# Mutating a helical minibinder against a TfoX C-terminal domain

A lone tyrosine is the only aromatic residue in this site, a mostly helical surface rich in leucines and glutamates. The target was a TfoX C-terminal domain-containing protein from Aliikangiella, and the binder a 94-residue miniprotein.

Target sequence: MQCSKTPIIQCRNLGPVSAKQLANYGIKTLGELIETGAIEIFVSIAEKSNKQPSFNLLYAMLGAIENKHWTEYKKQKGELALIVESQLELRQLQKKNSCF

Starting binder: MLDDEELISLLKIFLEIITRFATFIILRRKSWRSEDKSEKKSVKQQIMQAMFSAADNIKNAAKNSSNEEAKRLARKLDKLFDLIKKRADEAEDD

Backbone model:
Amino acid sequence: MQCSKTPIIQCRNLGPVSAKQLANYGIKTLGELIETGAIEIFVSIAEKSNKQPSFNLLYAMLGAIENKHWTEYKKQKGELALIVESQLELRQLQKKNSCF
Amino acid sequence: MLDDEELISLLKIFLEIITRFATFIILRRKSWRSEDKSEKKSVKQQIMQAMFSAADNIKNAAKNSSNEEAKRLARKLDKLFDLIKKRADEAEDD
Repeated sequence: MQCSKTPIIQCRNLGPVSAKQLANYGIKTLGELIETGAIEIFVSIAEKSNKQPSFNLLYAMLGAIENKHWTEYKKQKGELALIVESQLELRQLQKKNSCF
Repeated sequence: MLDDEELISLLKIFLEIITRFATFIILRRKSWRSEDKSEKKSVKQQIMQAMFSAADNIKNAAKNSSNEEAKRLARKLDKLFDLIKKRADEAEDD
């Protein structure tokens, strides 16, 4: 059973390491994960840490949201990478426009 | 003929639109398959054609530009179009 208040550590595909990582970015429950979206979270982590997290994290979040095993997303790695790169590009463009 | 500032502004707009659409397409895995009949196939073709046509002139202008930011954005759009086209082709084959 997964509901919006389920702690991240209890979500499918996710464990203690993922829970700590997501908590650092304000994501503590399944509801917050679903509302924000896996790609948005992954991009936010990459942007704020200046280091891209493992794609296994992205797969795990997608699977937790969709109730699928994370390995089902490995065949989409190239497409997911392109999306992540494009989202990061949009953030950099917005930063330039908002810079003091 | 667009100047560099207009070109980059349009590229940013298309990058956001196309990125959001590509994100939606890739996240829409097989959930549509269980509920759609043939309608999904025609809609994907129309959307892909419109996106390709709308962005094509802007991509060509960016390729001819000496502006490095415009060229980089145009290459990103090309990659995103390839992704969308690949997903539309896969849906058609099903």

All structures and changes in binding described here were computed, and none was measured. The binder initially met the target mainly through helices 1 and 3. Each mutant was made from the running best and compared with it. Mutations always refer to the binder.

## A22->L

A22->L brought a large predicted loss. Binder A22, in helix 1, had only grazed target I83, and the mutant had no reliable docked structure. Leucine may have been too bulky for the gap.

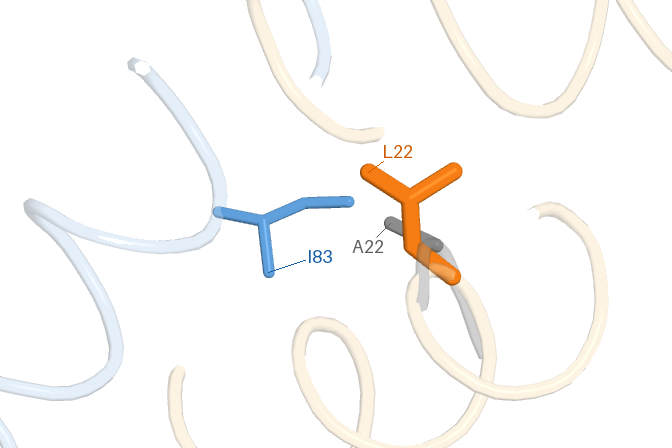
Binder A22->L beside target I83, with the old side chain gray, the new one orange and target residues blue. These views use one predicted model apiece and draw its polar contacts as dashes; the text goes by what most predictions agree on, which may be fewer bonds.

## I26->R and N67->D

With I26->R and N67->D, the mutant ranked far worse. Binder I26, in helix 1, had packed against target E79 and L80, while loop residue N67 had no steady partner. No convincing complex emerged, and neither mutation could be blamed alone.

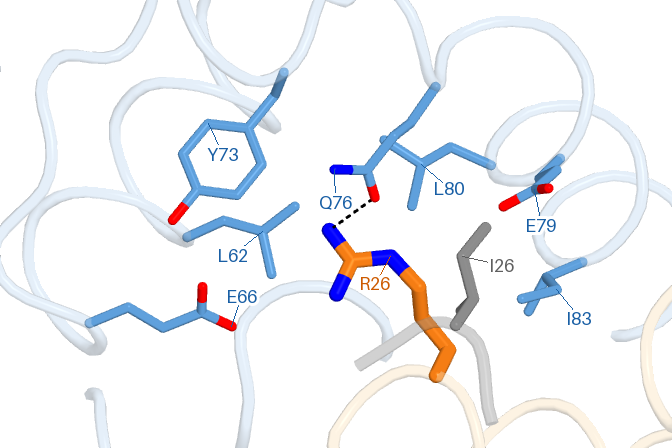
Binder I26->R among target E66, Y73, E79 and L80.

## E5->A, K12->A and A70->I

Predicted affinity rose with E5->A, K12->A and A70->I. Binder position 5 made no steady contact before or after. In helix 1, K12 had lain against target L93, whereas A12 met target L90. In helix 3, I70 reached target L93, which alanine had not.

The binder shifted, bringing its I8 onto target L93 and N97 and its E16 off target L90. Better nonpolar cover of target L93 may have helped, though no mutation was isolated. This became the running best.

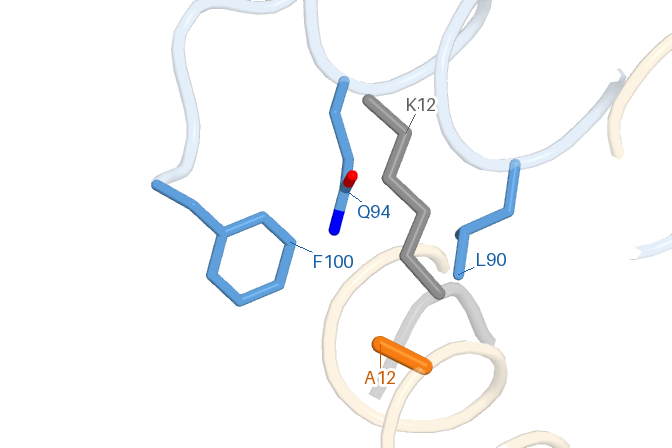
Binder K12->A near target L90 and Q94, with the old binder laid onto the new pose.

## I8->V

I8->V was expected to reduce affinity. Isoleucine in helix 1 had packed against target L93 and N97, but valine only brushed target L90 and Q94. Binder T19 and I26 also lost contacts. In this background, the shorter side chain apparently reached too little of the target.

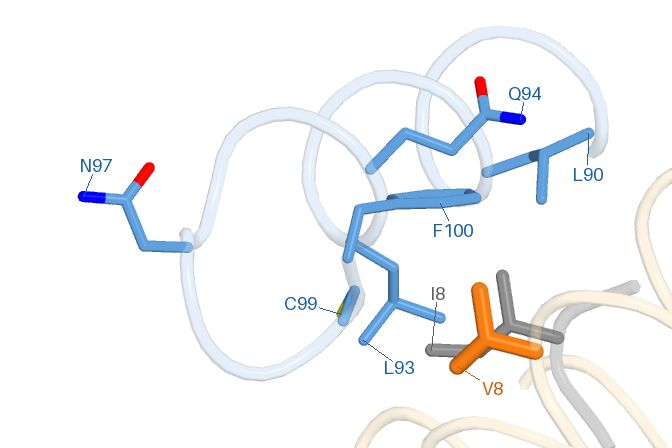
Binder I8->V near target L90, L93, Q94 and N97.

## K79->Y

K79->Y was computed to be favorable. This helix 3 lysine no longer had a steady partner, whereas tyrosine settled against target L82. A broad ring on a leucine plausibly buried more nonpolar surface, outweighing the lost contact between binder K76 and target S86. The mutation was carried forward.

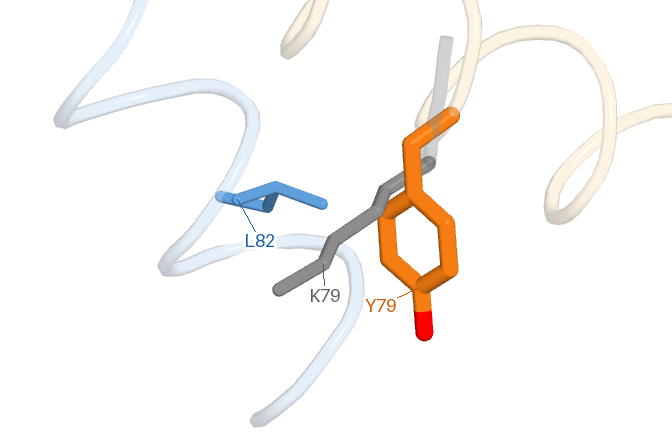
Binder K79->Y beside target L82.

## A12->M, L15->Y and L73->Y

Together, A12->M, L15->Y and L73->Y sent predicted affinity sharply down. All three original residues had touched target L90, with binder L15 also on target S86 and Q87, and binder L73 on target S86 and L93. The mutant could not be placed with confidence, perhaps because three larger side chains crowded one patch.

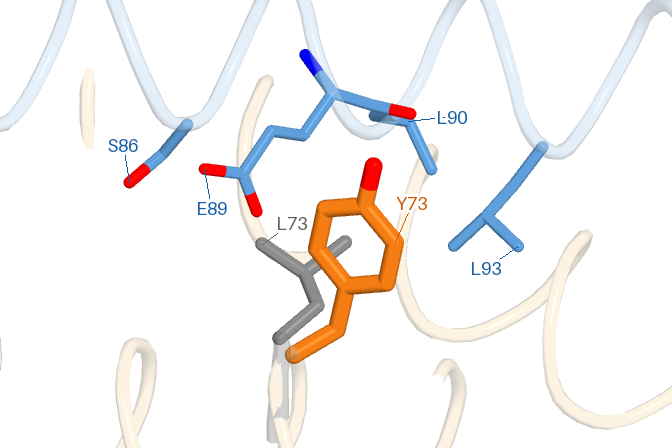
Binder L73->Y near target S86, L90 and L93, with the mutant laid onto the earlier pose.

## L27->M

L27->M left predicted affinity about level. Leucine in helix 1 had touched target L62, E66 and Y73. Methionine kept the first two, traded target Y73 for I65, and made a backbone hydrogen bond to target K68. The exchange seemed even and was not kept.

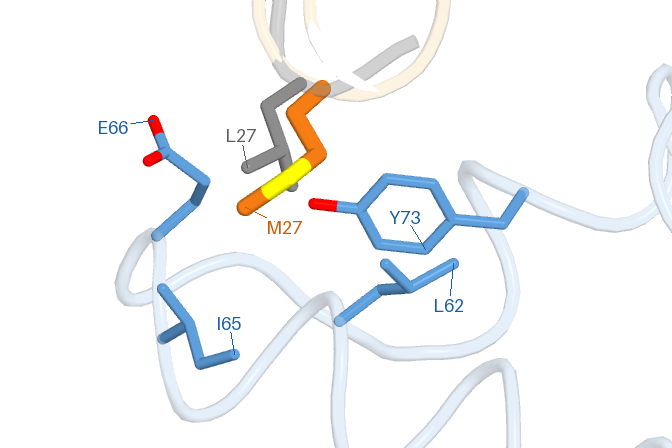
Binder L27->M among target L62, I65, E66 and Y73.

## E69->N, L77->Q and R87->H

The helix 3 mutations E69->N, L77->Q and R87->H were computed to be strongly unfavorable. Binder E69 had formed a salt bridge with target K96, and binder R87 with target E79, while binder L77 skimmed target S86. No dependable pose remained. Removing both charges was a plausible cause, though glutamine might also have disturbed the binder's own packing.

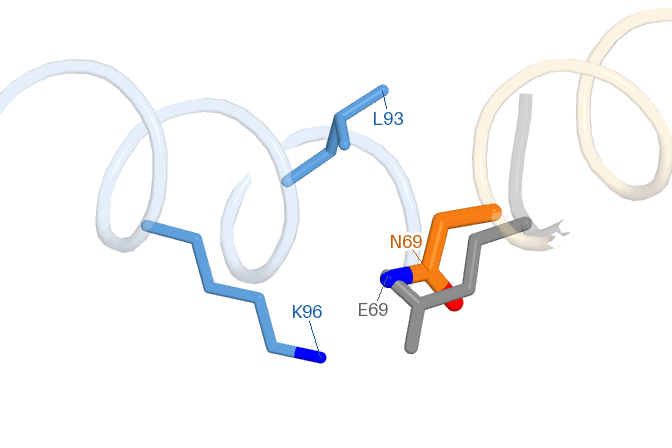
Binder E69->N near target L93 and K96.

## R29->E, E69->A and K76->L

A large predicted loss followed R29->E, E69->A and K76->L. Binder loop residue R29 had paired with target E66, but glutamate merely grazed target Q76. Binder A69 lost target L93 and K96. Binder L76 lay against target E85 and E89 without the lysine's salt bridges, and the pose shifted. Each mutation removed charge pairing, which probably contributed to the loss.

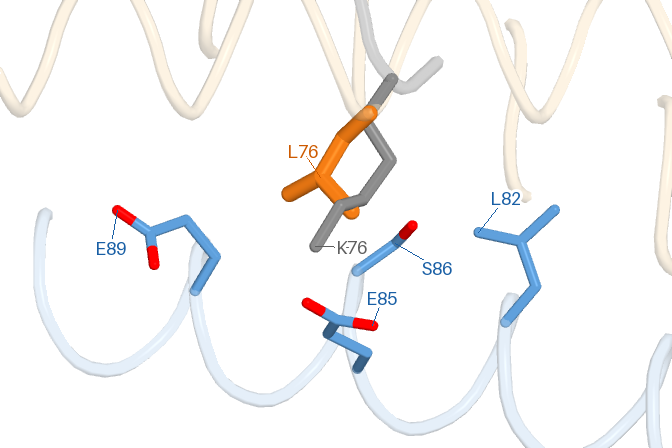
Binder K76->L beside target E85 and E89.

## T19->I and I26->R

The mutant carrying T19->I and I26->R ranked better. Binder T19 had touched target I39 and I83 and hydrogen-bonded to target Q87; isoleucine kept only the packing on I83. Binder R26 retained the isoleucine's contacts with target Y73 and Q76, gave up target L80 and added a salt bridge to target E66.

Arginine can lay its long stem along a ring while its tip reaches an acid, which may have suited this spot. Yet I26->R had also been in an earlier mutant that ranked far worse, so its value may have depended on the accompanying mutation or the shifted pose. Both mutations joined the running best.

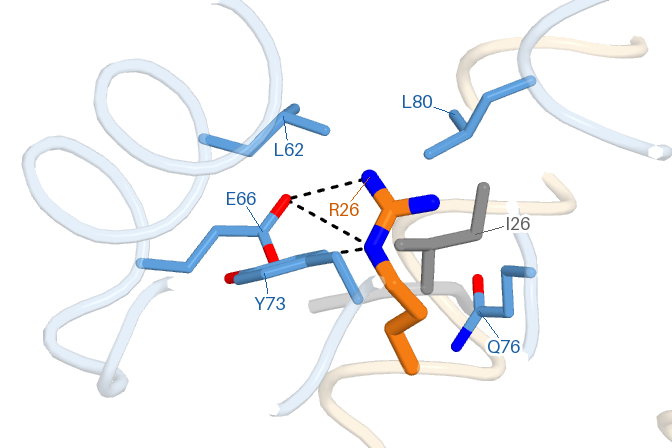
Binder I26->R among target E66, Y73 and Q76.

## I8->V, M51->I and N67->D

I8->V, M51->I and N67->D produced no clear predicted change. This time binder V8 kept the isoleucine's contacts with target L93, Q94 and N97, suggesting that the cost of valine depended on context. Binder position 51, in helix 2, stayed away from the target. Binder D67 gained a salt bridge to target K96 without evident net benefit. None was retained.

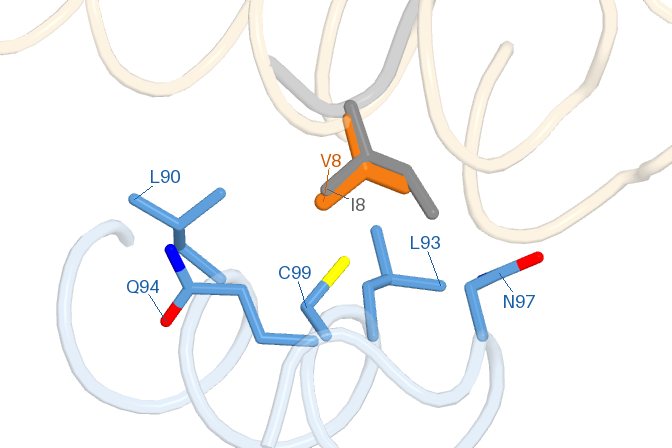
Binder I8->V near target L93, Q94 and N97.

## L11->F and K76->E

L11->F with K76->E was expected to reduce affinity greatly. Binder L11, in helix 1, had scarcely reached target L90, while binder K76 had bridged target E85 and E89. No credible complex was found. Placing an acid between two acids likely caused repulsion, although the phenylalanine's bulk could also have mattered.

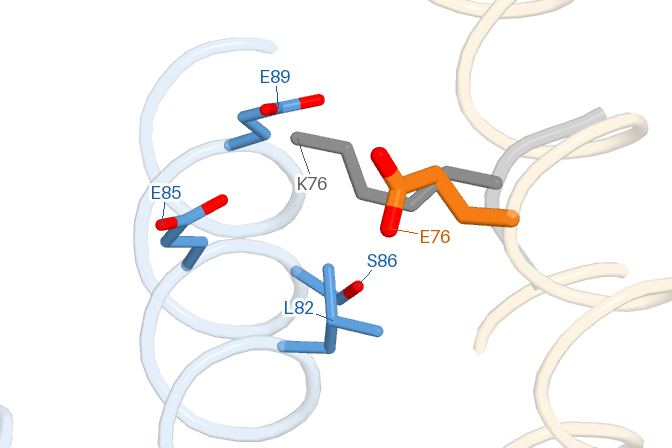
Binder K76->E near target E85 and E89, with the mutant laid onto the earlier pose.

## I8->T

Predicted affinity fell steeply with I8->T alone. Isoleucine had rested on target L93, Q94 and N97, and the threonine mutant had no reliable pose. Threonine is about the size of valine, which had been tolerated in a mutant of the same running best, so its polar hydroxyl was the likelier problem.

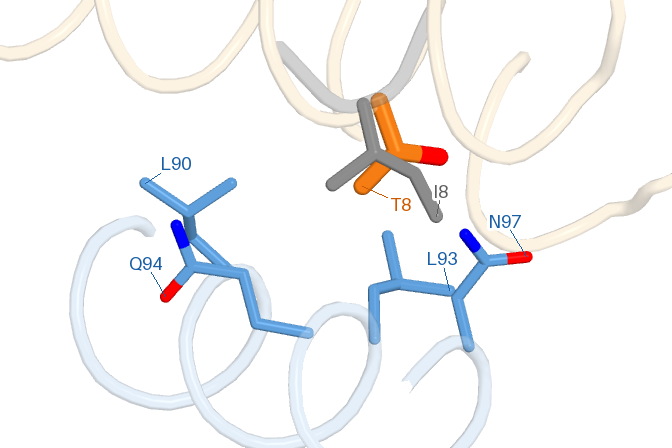
Binder I8->T near target L93, Q94 and N97, with the mutant laid onto the earlier pose.

## I84->L

The I84->L mutant ranked about the same. Both side chains packed from helix 3 against target E79, suggesting that branching mattered little here. Isoleucine stayed.

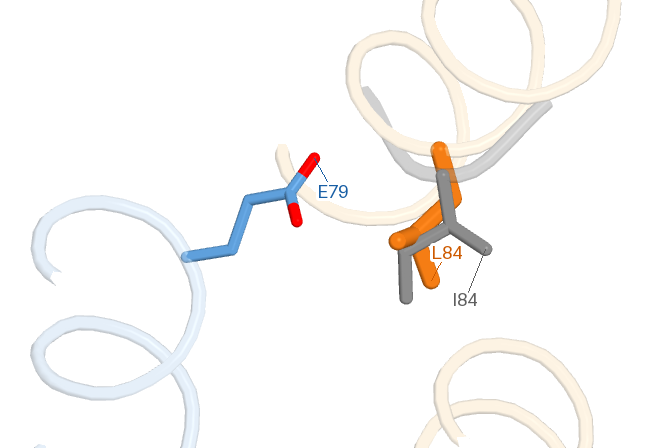
Binder I84->L beside target E79.

## L27->N and L73->H

L27->N and L73->H gave a large predicted loss. Binder N27 lost the leucine's contact with target E66. Binder L73 had spanned target S86, E89, L90 and L93; histidine kept only E89 and L93, adding a hydrogen bond to E89. The pose shifted, and binder A12 left target L90. The new bond apparently could not repay the lost packing.

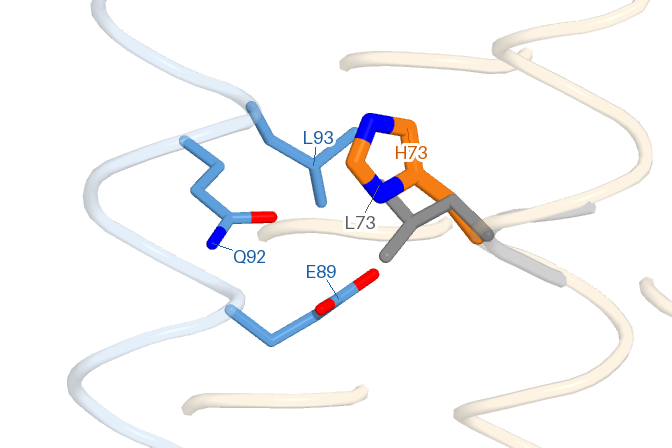
Binder L73->H near target E89 and L93, with the old binder laid onto the new pose.

## A5->N, L73->H and K76->R

Combining A5->N, L73->H and K76->R was computed to be highly unfavorable. Binder A5 had only brushed target N97, binder L73 had covered target L90 and L93, and binder K76 had paired with target E85 and E89. The mutant gave no trustworthy pose. Since arginine preserved the charge, the histidine shared with the previous mutant was the leading suspect, though it was never isolated.

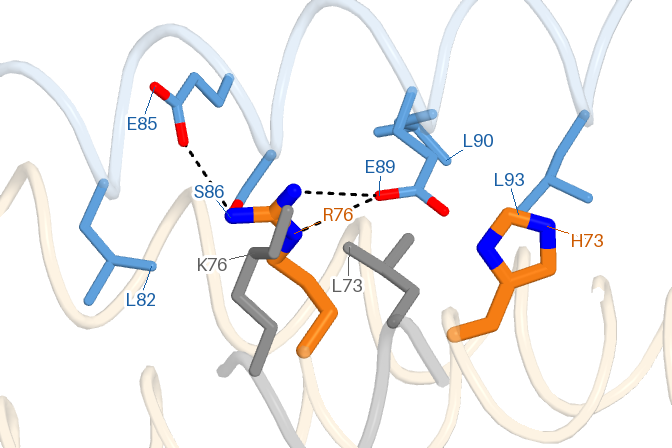
Binder K76->R and L73->H near target E85, E89, L90 and L93.

## What this target wants from a binder

The best design carried E5->A, K12->A, T19->I, I26->R, A70->I and K79->Y. It ranked far better than the start and had a confidently predicted interface.

Final binder: MLDDAELISLLAIFLEIIIRFATFIRLRRKSWRSEDKSEKKSVKQQIMQAMFSAADNIKNAAKNSSNEEIKRLARKLDYLFDLIKKRADEAEDD

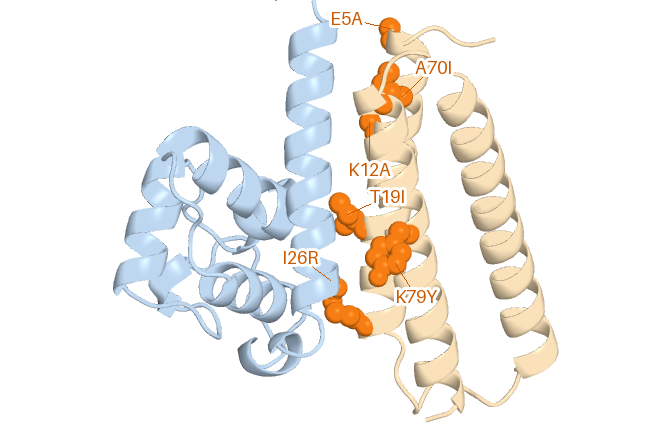
The final complex, with the target pale blue, the binder pale orange and side chains that differ from the start as orange spheres.

The predictions favored nonpolar side chains along the target's leucine-rich helix. Binder I8, I70 and L73 gathered around target L93, with binder A12 and L73 on target L90 and binder L15 on target S86 and Q87. Binder I19 and L80 covered target I83, and binder Y79 lay on target L82, the only gain traced to a single mutation.

Around that strip, they favored complementary charges: binder R26 for target E66, binder K76 for target E85 and E89, binder R87 for target E79, and binder E69 for target K96. The evidence for these pairs came only from combined mutations.

The clearest things to avoid were leucine at binder position 22 and threonine at position 8, where even valine was tolerated only in context. Less directly, the predictions argued against crowding target L90, replacing binder L73 with a polar or aromatic ring, and removing or reversing the paired charges.